Side-chain swaps in a minibinder designed against Wphvirus Gp66

Target sequence (Gp66, possibly a single domain of it): MSIRSVKVDNGKYEIRFNEQTGDLSVFRHGELWGNEVGNKFVLSVLHRIEELQEKEEELTKKLDEAVGLIDECTDAMDDVHLGGTTLYNEATDFVWNHNKQR

Starting minibinder sequence (92 residues): SQLARAVRLTIRMISEIAKPAARGSKKALDFLKRLSKSPFGRKILRLFYRRLLEANAGSAEGAAQISSLPSAGFSFEEELDEDDEDDADLEA

The predicted pose of the binder on its target:
């Protein structure tokens, strides 16, 4: 049995699709709010939101990798006596702000 | 986008590291070679070299700088055919 779902607006709404029955349900604040059985438009919105969420996760991972690289670059700049430069300080601030937001 | 900002910052840092590398700094050359061994590092280096070549087209000084960098383990044509979507995100 396969239930596909997506939450929007910080979990205020949830769209669920039961692949076995074709039932499409909308929840609001955790309670059933409406059914959209056979509504291809709502199913298409669900699919698009799932795609965007997957892309957001991928981009977040790439951002983490990029920040790690910036950190490595600061070490390399230290090695060639570029520590304390404006660019170096921008880089260390970027890394700190990114890690602080996690 | 934060990813685009991170990439642009990294390219600026690599540009500054490339200068001592071109002057023969072993530490800078070793860093750039290590960077070329990771998939993400190669992607960033390709963006850096592309912009360097475009900015220095026809420049003898730019050609000398490019030729002094570690390209033995990295080719401009070798890795250009992946994730175009990600490249668009990185170029902003």
């Amino acid at each position: 049995m396969s239930i596909r779902s997506v939450k929007v607006d910080n979990g205020k709404y949830e769209i669920r699709f039961n692949e076995q029955t074709g039932d499409l349900s909308v929840f609001r604040h955790g309670e059933l709010w409406g059914n959209e059985v056979g509504n291809k438009f709502v199913l298409s919105v669900l699919h698009r939101i799932e795609e965007l969420q997957e892309k957001e996760e991928e981009l977040t991972k790439k951002l983490d990798e990029a920040v790690g690289l910036i950190d490595e670059c600061t070490d390399a700049m230290d090695d060639v006596h570029l520590g304390g430069t404006t660019l170096y300080n921008e880089a260390t601030d970027f890394v700190w702000n990114h890690n602080k937001q996690r | 986008s934060q990813l685009a900002r991170a990439v642009r910052l990294t390219i600026r840092m690599i540009s500054e590291i490339a200068k001592p590398a071109a002057r023969g700094s072993k530490k800078a050359l070793d860093f750039l070679k290590r960077l070329s061994k990771s998939p993400f590092g190669r992607k960033i280096l390709r963006l850096f070299y592309r912009r360097l070549l475009e900015a220095n087209a026809g420049s003898a000084e730019g050609a000398a700088q490019i030729s002094s960098l570690p390209s033995a383990g990295f080719s401009f044509e070798e890795e250009l055919d992946e994730d175009d979507e990600d490249d668009a995100d990185l170029e902003a």

The site was a mostly helical surface of Gp66, with nonpolar residues such as L63, L69, I70, C73, M77, L87 and F94 alongside the charged K62, E65, E72, D79 and E90. The binder's first helix lay along it, placing L9, M13 and I17 on nonpolar side chains and R12 in a salt bridge with target E90. Binder F31 and L35 in the second helix, and F40 and I44 in the third, covered the target stretch from E65 to A76. All structures and changes in binding described here were computed, not measured. Each candidate was made from, and compared with, the working design, meaning the best one up to that point.

(1) D89E left predicted binding essentially unchanged. In a loop near the binder's C terminus, D89 had only grazed target L59, and the longer glutamate kept the charge but found no lasting partner. The starting sequence remained the working design.

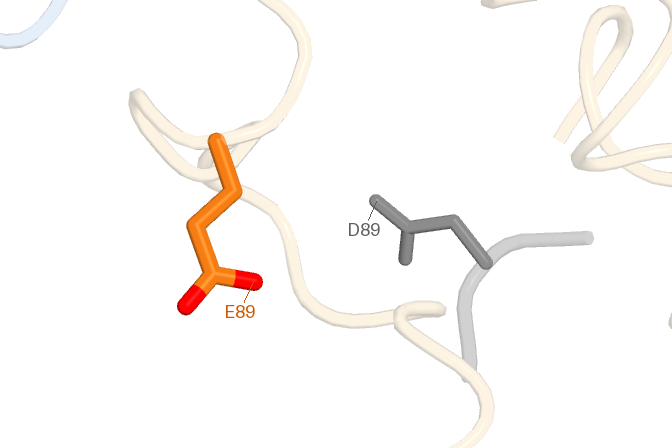
D89E, with the old binder laid onto the new pose, the old side chain gray and the new one orange; target residues, blue in close-ups, are too distant to be drawn here. Here and below, any dashes link polar atoms that lie close in one sampled model; the discussion ignores those that don't recur across predictions.

(2) I14V was predicted to be tolerated, without benefit, and was not kept. Both side chains only brushed target C73 from the first helix, so the deleted methyl group probably contributed little. Elsewhere, binder I44 lost contact with target L69.

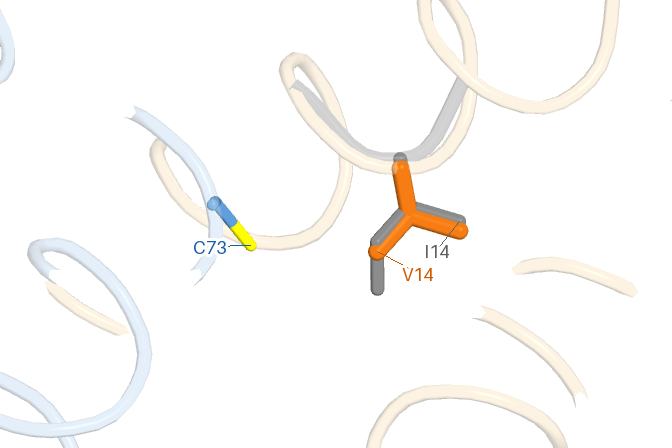
I14V beside target C73.

(3) With R5V, predicted binding stayed about the same, and arginine was retained. Valine rested against target F94 from the first helix just as arginine had, suggesting that this contact needed neither a long side chain nor a positive charge.

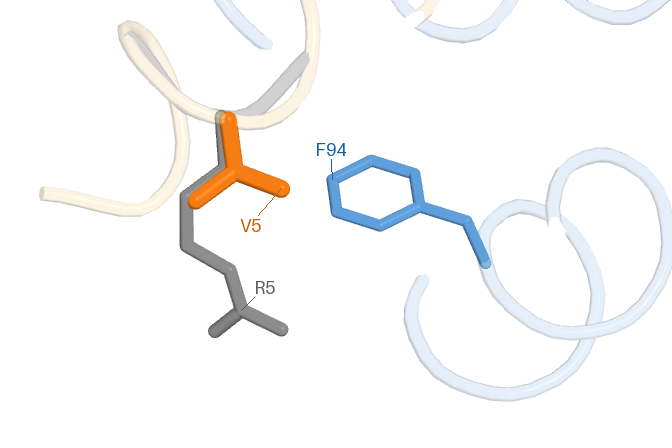
R5V beside target F94.

(4) A6K was predicted to impair binding severely and was discarded. The alanine, in the first helix, had touched target F94, whereas lysine also reached L63, A66, V67 and I70. Meanwhile binder R5 lost target F94, and binder E16 lost target L87. A long, charged side chain among these nonpolar residues was probably costly to bury and may have disturbed the seating of the helix.

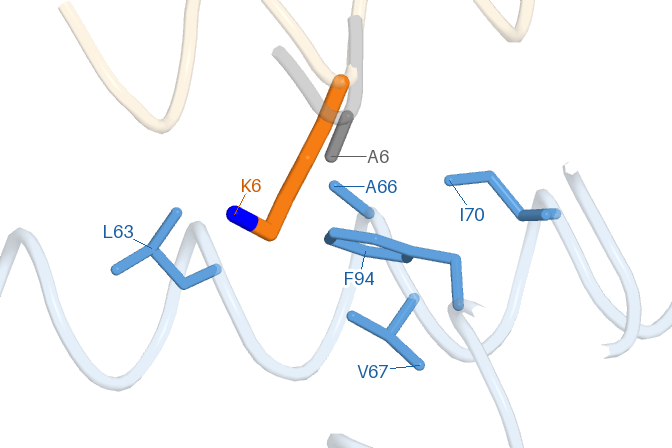
A6K among target L63, A66, V67, I70 and F94.

(5) T10A improved the modelled interface. Both residues lay against target L69 from the first helix, so the contacts alone did not explain the gain. Threonine's hydroxyl may have suited the nonpolar surroundings poorly, and its beta-branched side chain is less favorable in a helix than alanine's. This candidate became the working design.

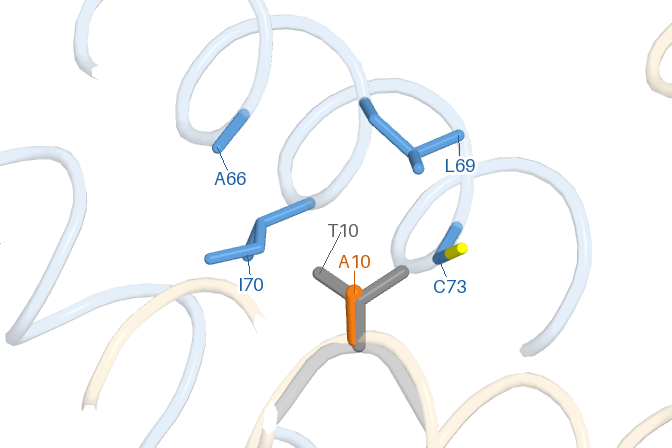
T10A with target A66, L69, I70 and C73.

(6) A10Y was predicted to be highly damaging. Alanine had rested on target L69, but with tyrosine the binder could not be placed reliably, leaving no new contacts to interpret. The rigid, bulky ring may not have fitted between the helices. A10 was retained.

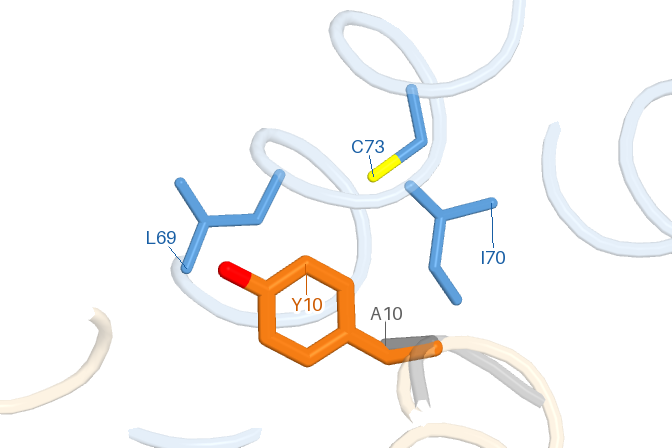
A10Y with target L69, I70 and C73.

(7) P70A was predicted to improve binding. Neither residue, in the binder's fourth helix, made a persistent target contact, but contacts shifted elsewhere. In the binder's acidic tail, D87 replaced D86 in a salt bridge with target K62, and D89 settled against target L59, though near the like-charged E58. Binder K43 lost its potentially repulsive approach to target K62, and binder A10 eased away from target L69. Removing a proline may have steadied the helix and repositioned the tail indirectly. The swap joined T10A in the working design.

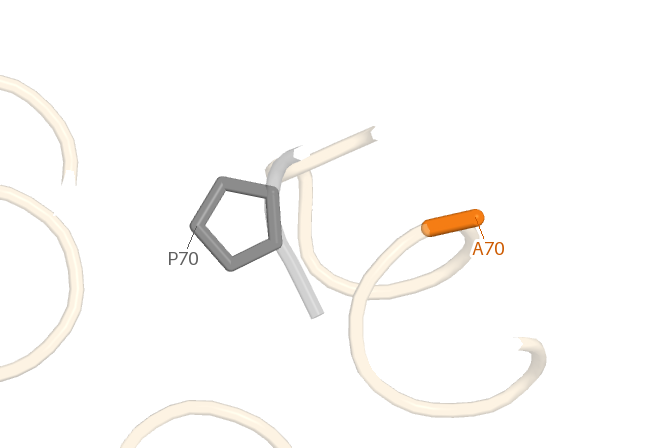
P70A, with the old binder laid onto the new pose and no target residue near enough to draw.

(8) Predicted binding was about the same after L35E, which was not adopted. Glutamate preserved this second-helix position's contact with target L69 but brought a negative charge close to target E72, which lost its salt bridge with binder R34. Binder A10 regained contact with target L69, possibly offsetting some of the cost.

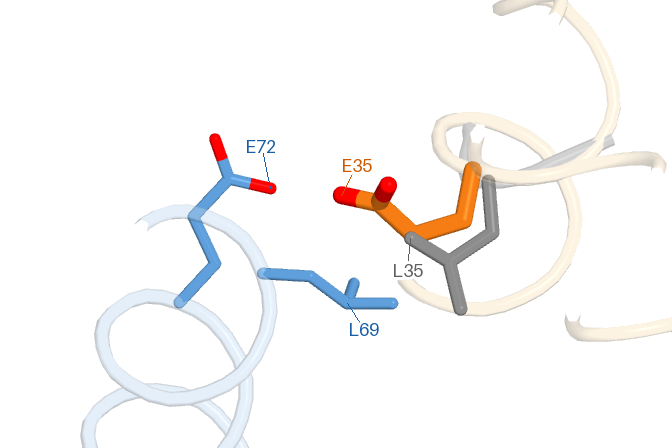
L35E near target L69 and E72.

(9) R12M reduced predicted binding and was rejected. Methionine still lay on target L87 from the first helix but could not reproduce arginine's salt bridge with target E90, and binder E16 also lost target L87. The charge pair therefore appeared to supply something that nonpolar contact alone did not.

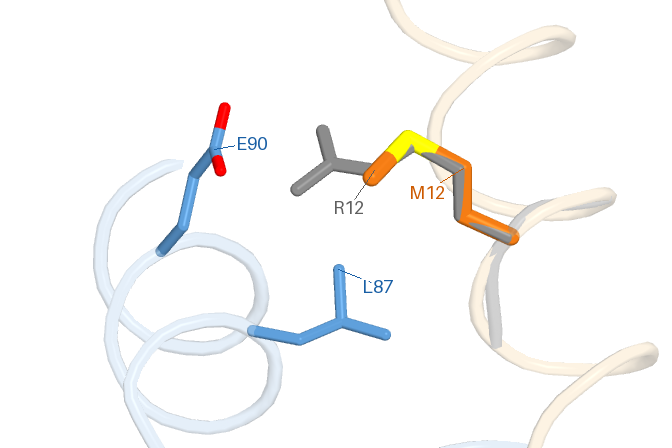
R12M near target L87 and E90.

(10) The modelled interface deteriorated with F31M, so phenylalanine stayed. Both side chains reached target E72, C73 and A76 from the second helix, and no lost partner accounted for the result. The flat, rigid ring may have covered this patch more effectively than flexible methionine.

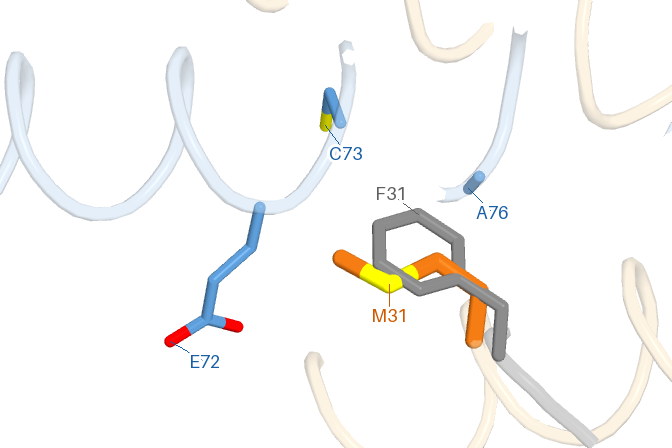
F31M with target E72, C73 and A76.

(11) I17Y sharply reduced predicted binding and was dropped. In the first helix, tyrosine kept isoleucine's contacts with target C73, A76 and M77, added V80, and hydrogen-bonded to the backbone of C73 and M77. However, binder E16, P20 and K27 lost target L87, V80 and D79, respectively. The larger ring probably wedged the surrounding surfaces apart, outweighing its own new interactions.

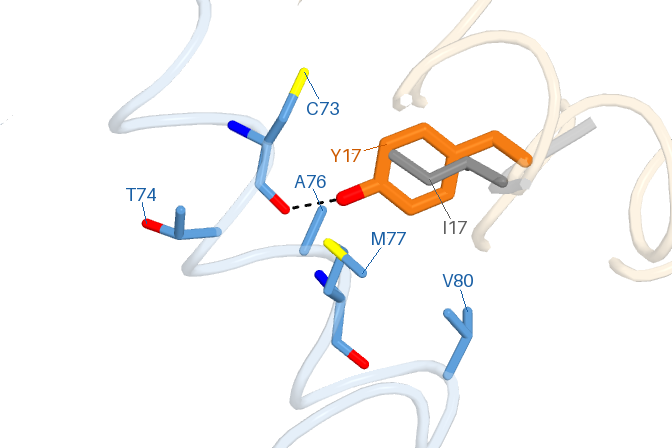
I17Y among target C73, T74, A76, M77 and V80.

(12) A10L was predicted to be tolerated but offered no advantage, and alanine was kept. In the working design, A10 only skimmed target L69, I70 and C73. Leucine made fuller contact with target A66, L69 and I70, while binder I44 lost target L69. There was apparently room for a larger aliphatic group, so small size alone was unlikely to explain alanine's advantage over threonine.

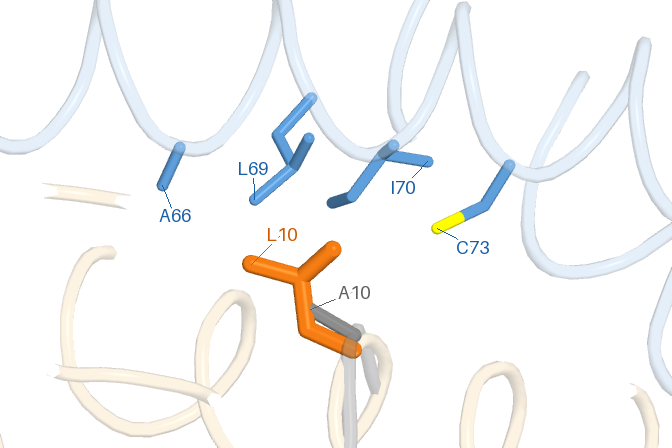
A10L with target A66, L69, I70 and C73.

(13) With A10R, the modelled interface deteriorated greatly, and the candidate was discarded. Arginine replaced alanine's glancing contacts with packing against target A66, L69 and I70, the same partners leucine had found, which pointed to buried charge as a likely problem. The binder's tail also lost contacts: D87 its salt bridge with target K62, and D89 both its salt bridge with target K55 and its hold on target L59.

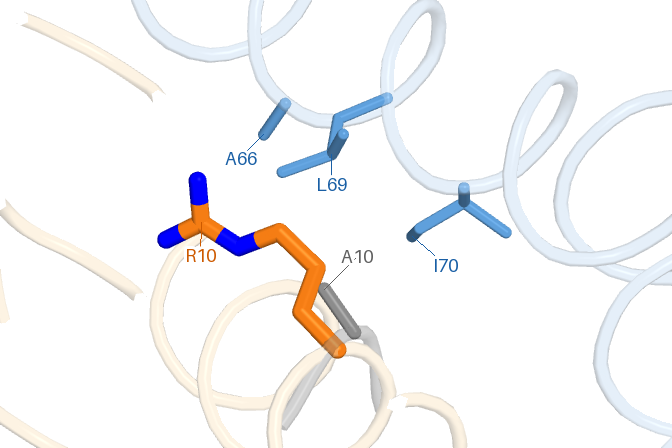
A10R with target A66, L69 and I70.

(14) N56D had no appreciable effect on predicted binding and was not carried forward. Neither residue engaged the target consistently from the third helix. Binder D87 lost its salt bridge with target K62, while binder D86 moved against that lysine and near target E58. Binder A10 gained target L69 and binder R5 lost target F94, with no evident net cost.

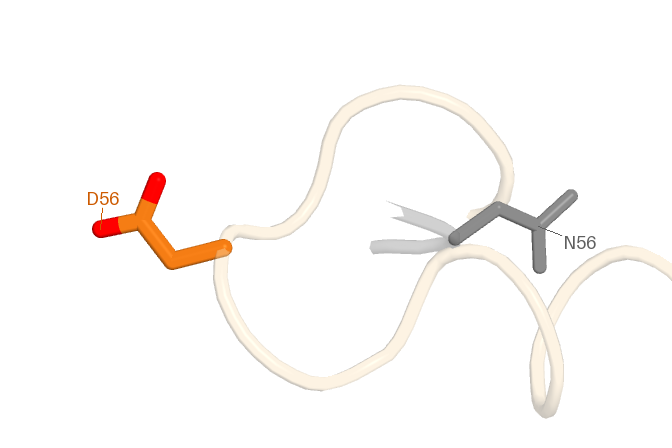
N56D, with the old binder laid onto the new pose and no target residue within drawing distance.

(15) L35V was predicted to be neutral, and leucine remained. The shorter valine still reached target L69, although binder F40 lost that residue and binder R34 lost its salt bridge with target E72. Together with the glutamate result, this suggested a permissive position.

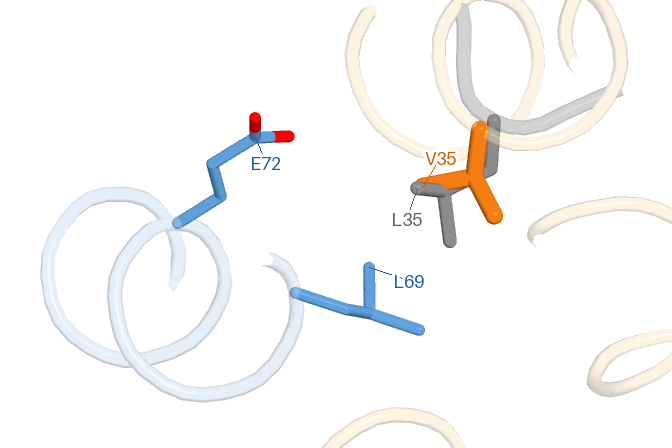
L35V near target L69 and E72.

(16) R5K left predicted binding much as it was and was not adopted. Lysine lay against target F94, as arginine and valine had. The salt bridge between binder R34 and target E72 again disappeared without a clear penalty, implying that it mattered little.

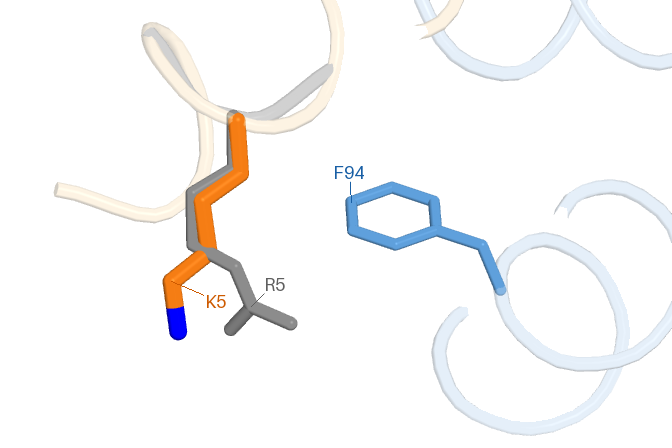
R5K beside target F94.

The best design overall was candidate 7, carrying T10A + P70A. Its predicted binding was greatly improved over the start, and its interface was modelled with confidence.

Final minibinder sequence: SQLARAVRLAIRMISEIAKPAARGSKKALDFLKRLSKSPFGRKILRLFYRRLLEANAGSAEGAAQISSLASAGFSFEEELDEDDEDDADLEA

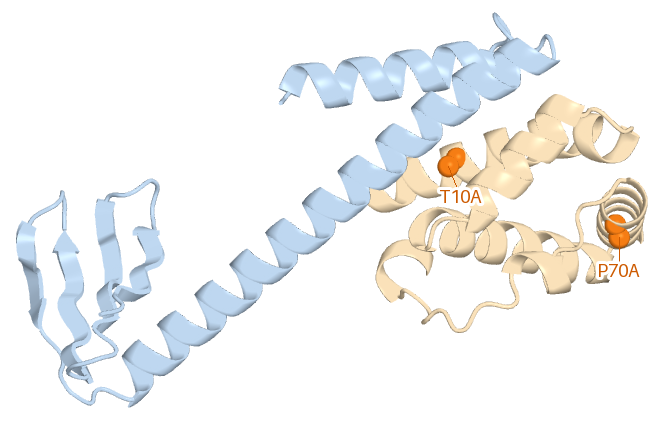
The whole final complex, with the target pale blue, the binder pale orange and the side chains of T10A + P70A as orange spheres.

Overall, the predictions favored a binder helix presenting a closely fitted nonpolar face to Gp66. Binder L9 and M13, which were never varied, spanned the target surface around I70, M77, A91 and F94. Beside them, isoleucine was preferred to tyrosine at binder position 17, and phenylalanine to methionine at 31, both over target C73 and A76. Position 12 favored arginine, paired with target E90. Position 6 favored alanine over lysine, and position 10 an aliphatic residue, alanine or leucine, facing target L69. Away from the interface, alanine was preferred to proline at binder position 70, in a model where the acidic tail met target K55 and K62. Binder positions 5, 14, 35, 56 and 89 accepted the swaps tried. The predictions weighed most heavily against long, positively charged side chains at binder positions 6 and 10 and against tyrosine at 10 and 17, even where the new residue itself touched more of the target.